A binder for this blue (type 1) copper domain-containing protein from Paenibacillus faced a site made entirely of loops, where aromatic and aliphatic side chains lay among charged and polar groups. The chemical problem was to cover the nonpolar patches without depriving their polar neighbors of hydrogen bonds. All structures and effects on binding described here came from modeling and have not been tested by experiment.

Target sequence: MDPAKFNGTTAASAPAEVKTYRIDIKEFSFGSEPLTVEAGSKVIFTNYDDMKHNAVAVDGSFASPLLAKGESYTVTLDKAGTIDYYCEPHKSFMTGQIIVK

Starting minibinder sequence: QNKEKALEQIIKIVQQMITFIEEELKAGNLSRKEVIKIIVAILDILEFGIKNGDPEEALKELKALFKKIKKEVEKAKKKKKQQ

The 83-residue binder met the site with its second and third helices. Each round introduced mutations into the working design, the best binder up to that point, and was judged against it.

## Round 1: F48K and E61Q

The binder's Phe48, on helix 2, lay against the target's Pro89. Its Glu61, on helix 3, touched the target's Met51 and hydrogen-bonded to His90. Together, F48K and E61Q brought a large predicted loss, and no reliable pose emerged. Lysine probably made a poor substitute for a ring resting on proline, though removing the charge at 61 could also have mattered.

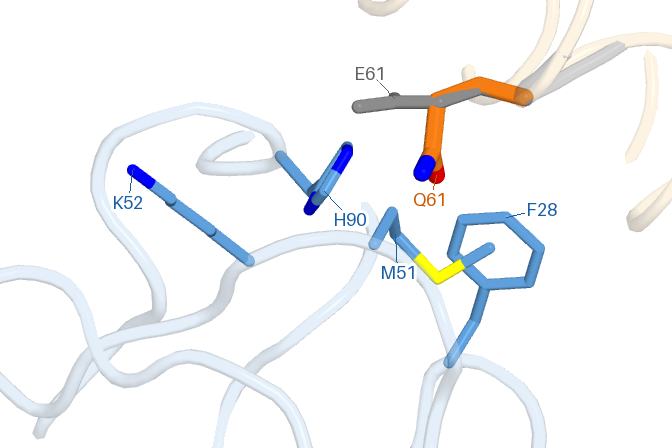
E61Q laid onto the earlier pose near the target's Phe28, Met51 and His90, with the old side chain gray, the new one orange and target residues blue. Throughout, dashed lines are the polar contacts of just the one model drawn; a bond that most other predictions lack is treated as absent in the text.

## Round 2: A41Y and D44M

Both mutations fell on helix 2, where Ala41 touched the target's Phe93. Asp44 contacted the target's His90, Ser92 and Phe93, hydrogen-bonding to both the side chain and backbone of the serine. The calculation strongly disfavored the pair and could not place the binder with confidence. Methionine could hardly reproduce those bonds, and tyrosine may have crowded the loop.

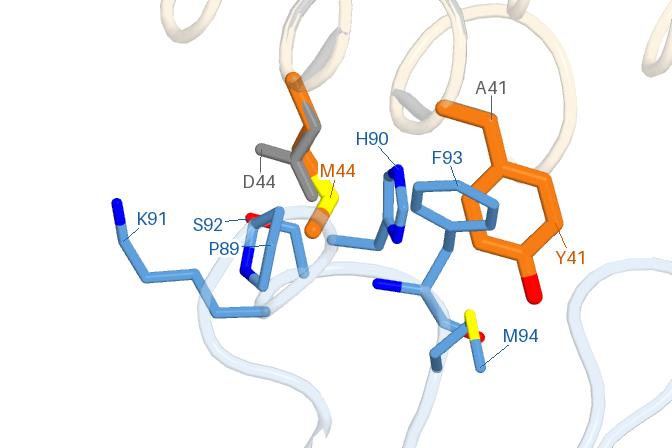
D44M and A41Y laid onto the earlier pose beside the target's His90, Ser92 and Phe93.

## Round 3: A41V and E47D

A41V enlarged the binder's alanine facing the target's Phe93, while E47D shortened a helix 2 glutamate that then had no steady partner. The variant came out far behind in the prediction, without a dependable pose. Both new residues suit helices less well than the old, and valine may also have been too wide.

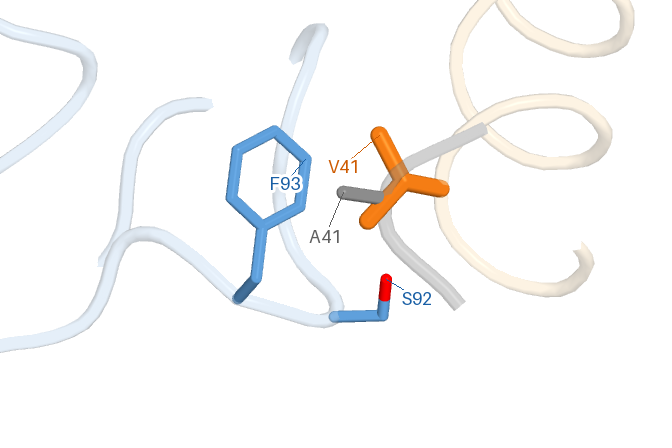
A41V beside the target's Ser92 and Phe93.

## Round 4: D44A and E47K

D44A removed the carboxylate bonded to the target's Ser92, and E47K reversed the charge of the binder's unpartnered Glu47. The modelled interaction got much weaker, and its geometry became uncertain. Lost hydrogen bonds were a likely cause, but the new lysine may also have been repelled by the target's Lys91.

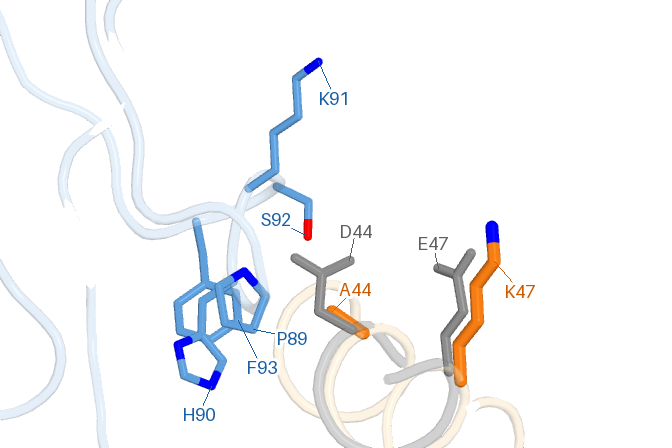
D44A and E47K near the target's His90, Lys91 and Ser92.

## Round 5: V40N and E61D

V40N replaced a helix 2 valine resting on the target's Ser92, and E61D shortened the acid that reached its Met51 and His90. The result was a predicted gain, and the variant became the working design.

Asn40 only grazed the target's Ser92, while Asp61 kept the earlier interactions and also packed against His90. The binder's Ile45 now met that histidine too, and its Phe48 added the target's Leu66 and Glu88, although Asp44 left Phe93. The shorter acid may have let the helices settle closer, but neither mutation was tried alone.

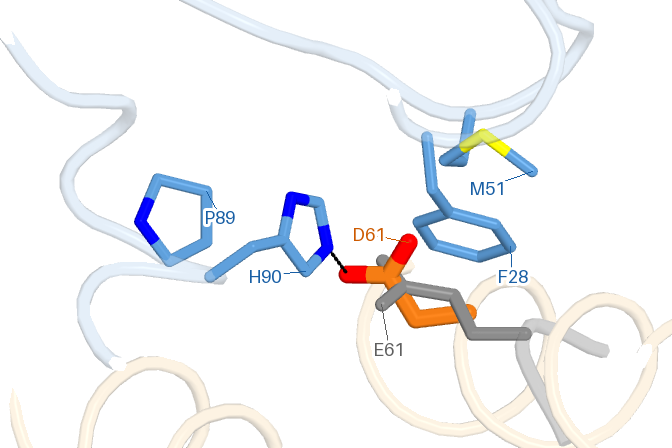
E61D among the target's Phe28, Met51, Pro89 and His90.

## Round 6: D44N and A64D

D44N neutralized the binder's partner for the target's Ser92. A64D put a charge on helix 3, where alanine had touched the target's Phe28. A large predicted loss followed, with no trustworthy pose. An amide may have accepted the serine's hydrogen bonds less well, and a carboxylate beside an aromatic face was probably costly to strip of water.

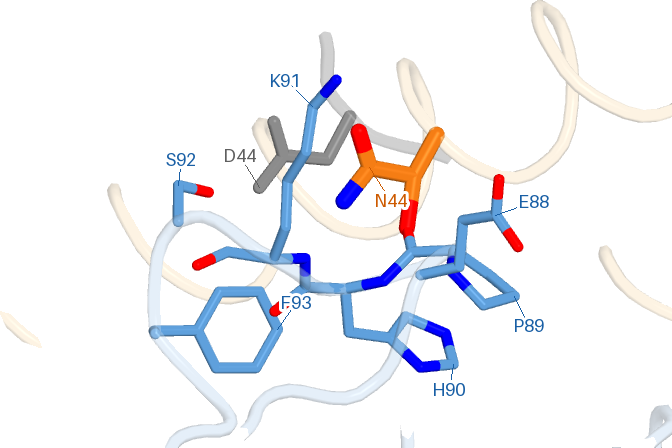
D44N beside the target's His90, Lys91, Ser92 and Phe93.

## Round 7: I18L and I21A

These mutations replaced helix 1 isoleucines that had no lasting contact with the target. The pair came out ahead in the prediction and was carried forward. Neither new residue reached the target, but the binder's Leu65 gained a contact with the target's Phe93. Repacking among the helices was a possible cause, though the contacts did not establish it.

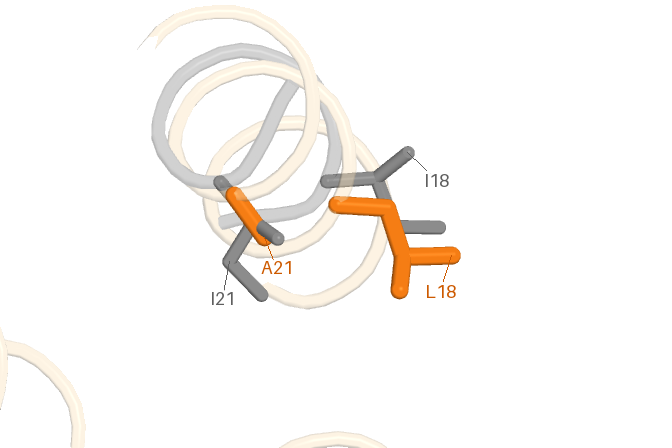
I18L and I21A, with no target residue close enough to be drawn.

## Round 8: F48N and E57R

The binder's Phe48 now covered the target's Leu66, Glu88 and Pro89. Its Glu57, on helix 3, lay against the target's Lys52 and hydrogen-bonded to that residue's backbone. With F48N and E57R, the modelled interaction weakened sharply and no convincing pose remained. Asparagine offered little nonpolar surface, and arginine probably set like charges side by side.

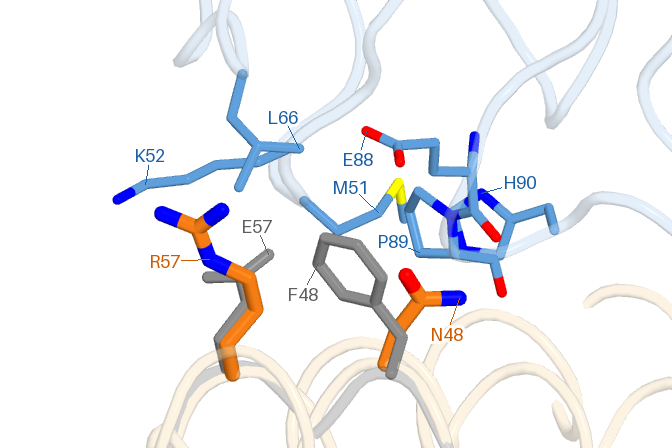
E57R and F48N laid onto the earlier pose near the target's Lys52, Leu66, Glu88 and Pro89.

## Round 9: E57Q and K60E

E57Q neutralized the binder's acid at the target's Lys52, and K60E reversed the charge of a helix 3 lysine touching the target's Met51. The calculation heavily disfavored them. Neither new residue held a steady contact, plausibly because glutamine lacked the attraction to lysine and glutamate was repelled by the target's Asp50.

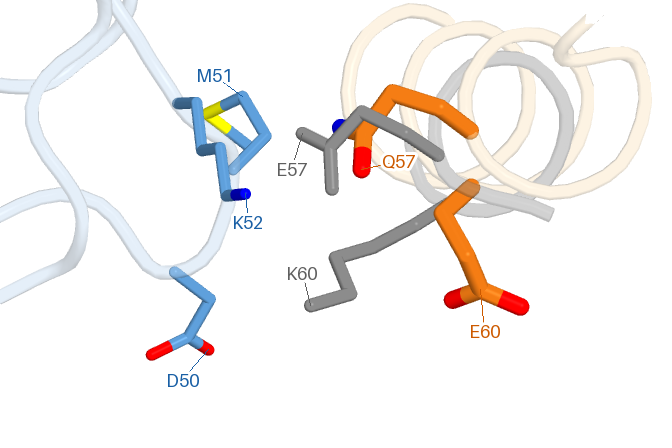
E57Q and K60E near the target's Asp50, Met51 and Lys52.

## Round 10: D61V and A64M

D61V replaced the aspartate bonded to the target's His90, while A64M lengthened the alanine against its Phe28. This more hydrophobic helix 3 fell far behind in the prediction and had no well-defined placement. Valine could not supply the side-chain hydrogen bond, and methionine may have lacked room.

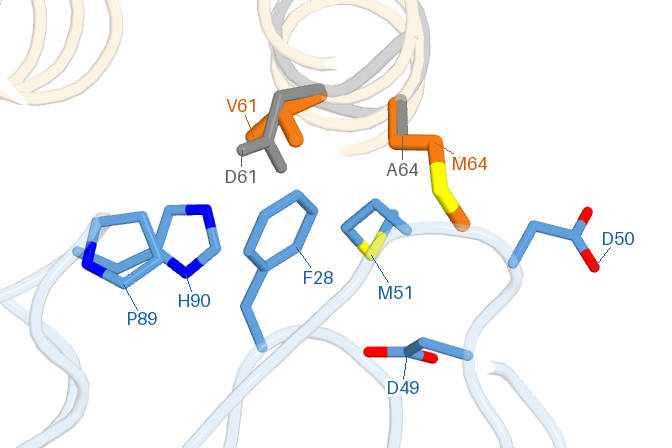
D61V and A64M laid onto the earlier pose near the target's Phe28, Met51 and His90.

## Round 11: D44H and D61H

Histidine replaced both binder aspartates that touched the target's His90, including the one bonded to its Ser92. The predicted loss was large, and the pose could not be trusted. Although polar, imidazole rings probably matched neither the size nor the charge of the carboxylates.

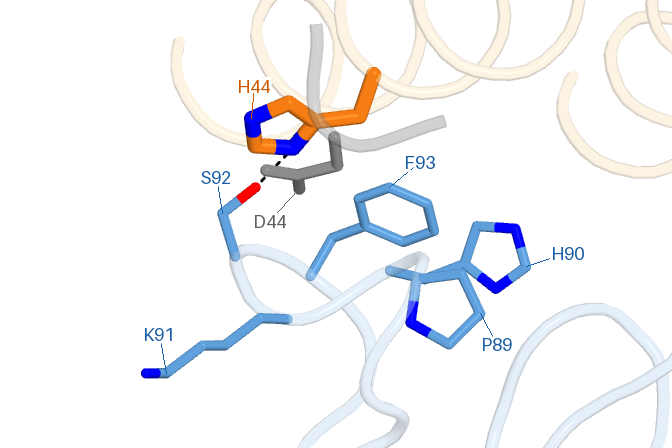
D44H beside the target's Pro89, His90, Ser92 and Phe93.

## Round 12: A41L and F48M

A41L enlarged the binder's contact with the target's Phe93, and F48M replaced the ring over its Leu66, Glu88 and Pro89. The variant was strongly disfavored by the calculation, which found no secure pose. Hydrophobicity alone seemed insufficient: leucine may have been too bulky, or methionine too flexible to stand in for a flat ring.

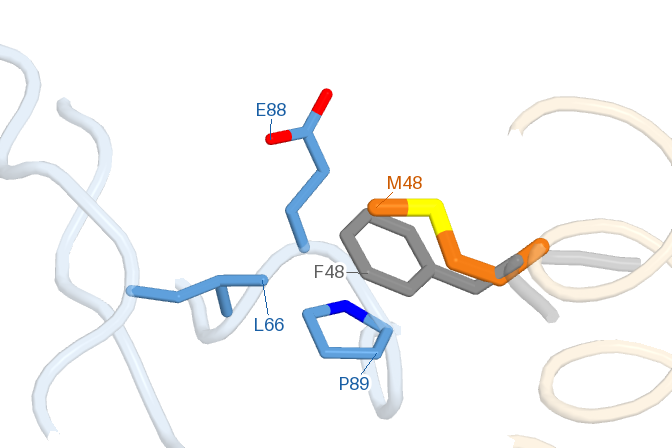
F48M facing the target's Leu66, Glu88 and Pro89.

## Round 13: N40R and D61F

The binder's Asn40 only brushed the target's Ser92, whereas its Asp61 bonded to His90 and touched Met51. N40R and D61F made the modelled interaction far weaker and left the placement unresolved. Phenylalanine added bulk while removing a hydrogen-bond acceptor, a plausible cause that could not be separated from the arginine's effect.

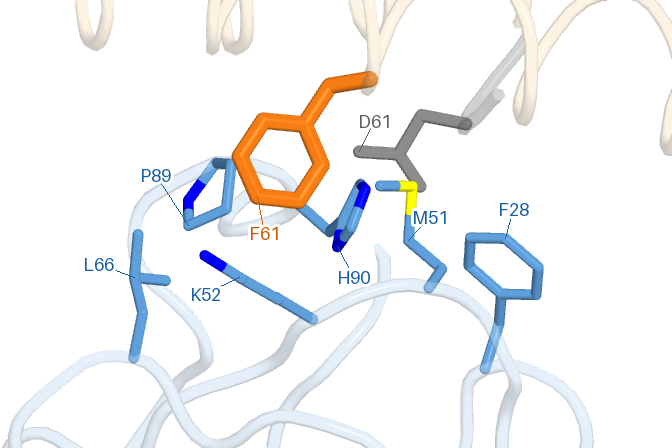
D61F among the target's Phe28, Met51, Pro89 and His90.

## Round 14: A41H and D44Y

These mutations put rings in place of the alanine at the target's Phe93 and the aspartate at its His90 and Ser92. The design came out well behind in the prediction, a large setback with no credible pose. Both rings may have obstructed the approach of helix 2 to the loop.

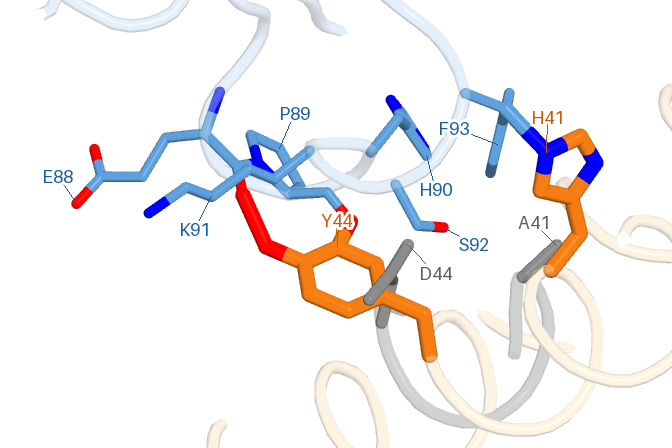
D44Y and A41H near the target's His90, Ser92 and Phe93.

## Round 15: E47P and K60Y

By this stage the binder's Glu47 formed a salt bridge with the target's Lys91, and its Lys60 touched Met51. E47P and K60Y produced a large predicted loss. Tyr60 reached the target's Asp50 and Met51, and the binder's Glu57 traded its backbone bond to the target's Lys52 for a salt bridge. Pro47 made no steady contact and probably distorted helix 2.

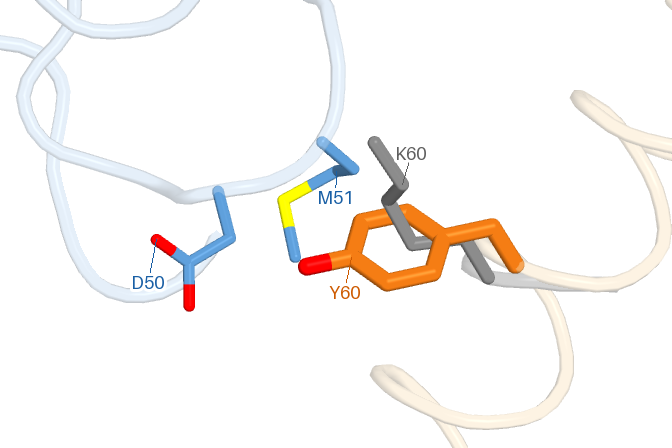
K60Y beside the target's Asp50 and Met51.

## Round 16: G49A and A64N

G49A replaced a helix 2 glycine with no steady target contact, and A64N altered the alanine against the target's Phe28. The modelled interaction got stronger, and both mutations entered the working design.

Asn64 touched the target's Met51 as well as Phe28, while Ala49 stayed clear. A compact, neutral amide may have extended the contact without aspartate's charge or methionine's length. Alanine may equally have helped by steadying the helix.

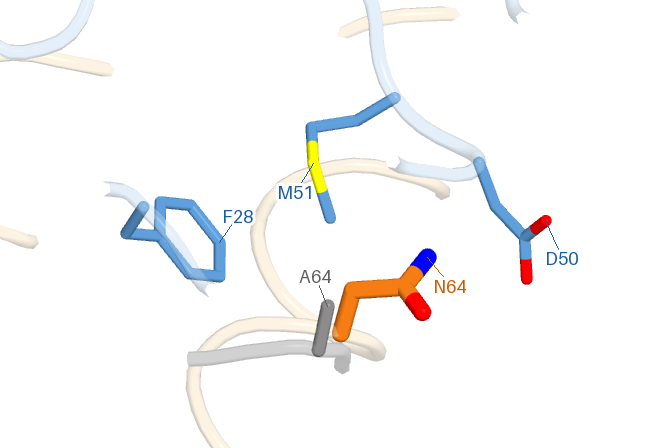
A64N near the target's Phe28, Asp50 and Met51.

## Round 17: E24Q and I36L

Neither Glu24 on helix 1 nor Ile36 on helix 2 had a lasting target contact. With E24Q and I36L the prediction was essentially unchanged, so the working design was kept. The new residues also stayed off the interface, as might be expected of mild substitutions there.

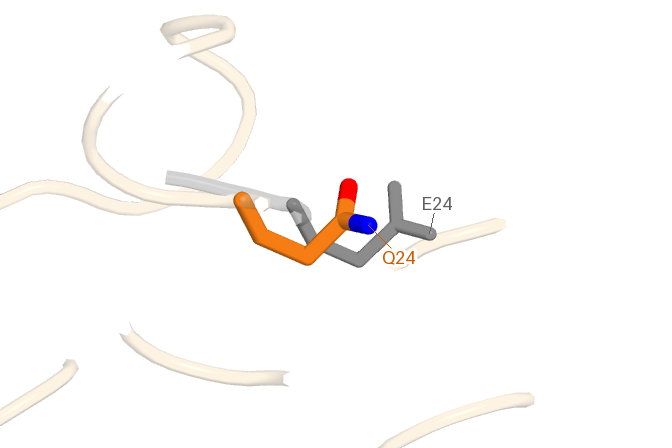
E24Q, with no target residue close enough to be drawn.

## Round 18: K51N and D61Y

K51N changed a helix 2 lysine without a steady partner, and D61Y replaced the acid at the target's Met51 and His90. The calculation disfavored the variant by a wide margin.

Asn51 remained uninvolved. Tyr61 spread onto the target's Lys52 and Pro89 and bonded to the lysine's backbone, but the hydrogen bond to His90 vanished. The pose shifted, parting the binder's Ile45 from His90 and its Glu57 from Lys52. The ring seemingly gained contacts at its neighbors' expense.

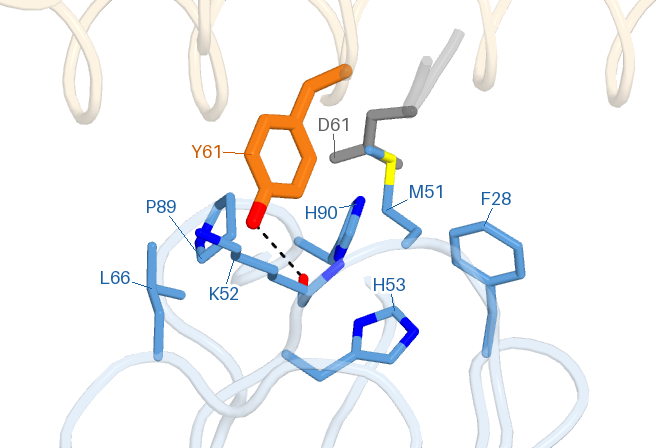
D61Y among the target's Met51, Lys52, Pro89 and His90.

## Round 19: F48Y and E57Y

F48Y added a hydroxyl to the ring over the target's Leu66, Glu88 and Pro89, and E57Y replaced the acid at its Lys52. The predicted loss was large. Yet Tyr48 kept the same partners, and Tyr57 preserved the backbone bond while adding the target's Met51 and Pro89. The contacts did not explain the result; a lost charge attraction or a buried hydroxyl might have.

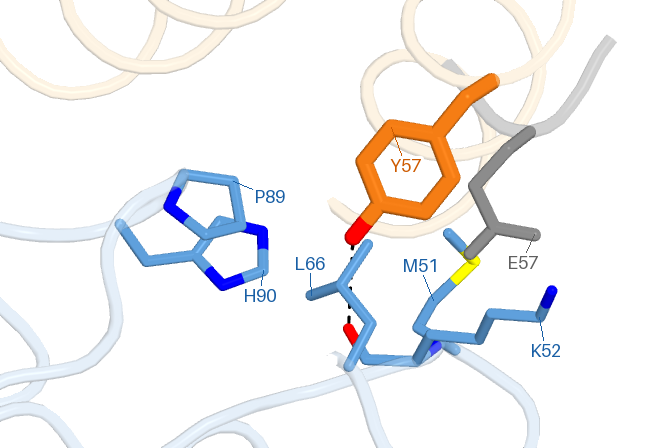
E57Y near the target's Met51, Lys52 and Pro89.

## What the target wanted

The best design came from round 16 and carried I18L, I21A, V40N, G49A, E61D and A64N. It came out far ahead of the start in the prediction, with a confidently modelled interface.

Final sequence: QNKEKALEQIIKIVQQMLTFAEEELKAGNLSRKEVIKIINAILDILEFAIKNGDPEEALKDLKNLFKKIKKEVEKAKKKKKQQ

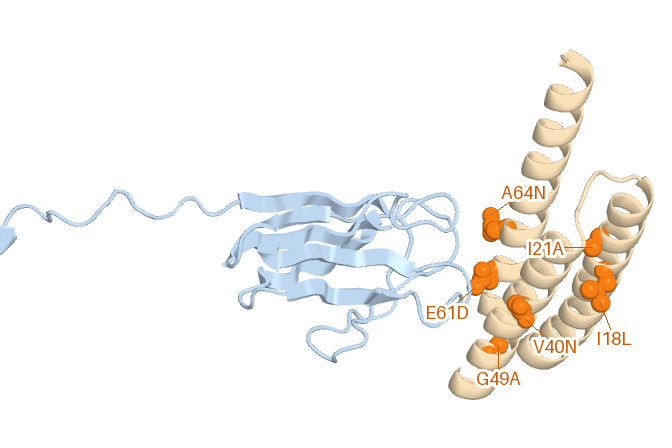
The final complex, with the target pale blue, the binder pale orange and the side chains that differ from the start as orange spheres.

Because mutations came in pairs, each positional preference remained an inference. The predictions favored short acids on the binder around the target's His90: Asp61 bonded to the histidine itself, and Asp44 to the neighboring Ser92. They also favored the binder's Glu57 at the target's Lys52 and its Glu47 at Lys91.

For packing, the calculations favored a small Ala41 against the target's Phe93 and the flat ring of Phe48 over its Leu66, Glu88 and Pro89. A compact, neutral Asn64 suited the target's Phe28 and Met51. The binder's Ile45 touched the target's His90 and made a backbone hydrogen bond with Pro89, and its Leu65 and Lys68 covered Phe28, though these three positions were never varied.

The predictions argued against enlarging binder position 41, removing the acids at 44, 57 or 61, replacing Phe48, or putting proline into helix 2. Overall, they favored closely fitted side chains with matched polar partners over added bulk, even where that bulk touched more of the target.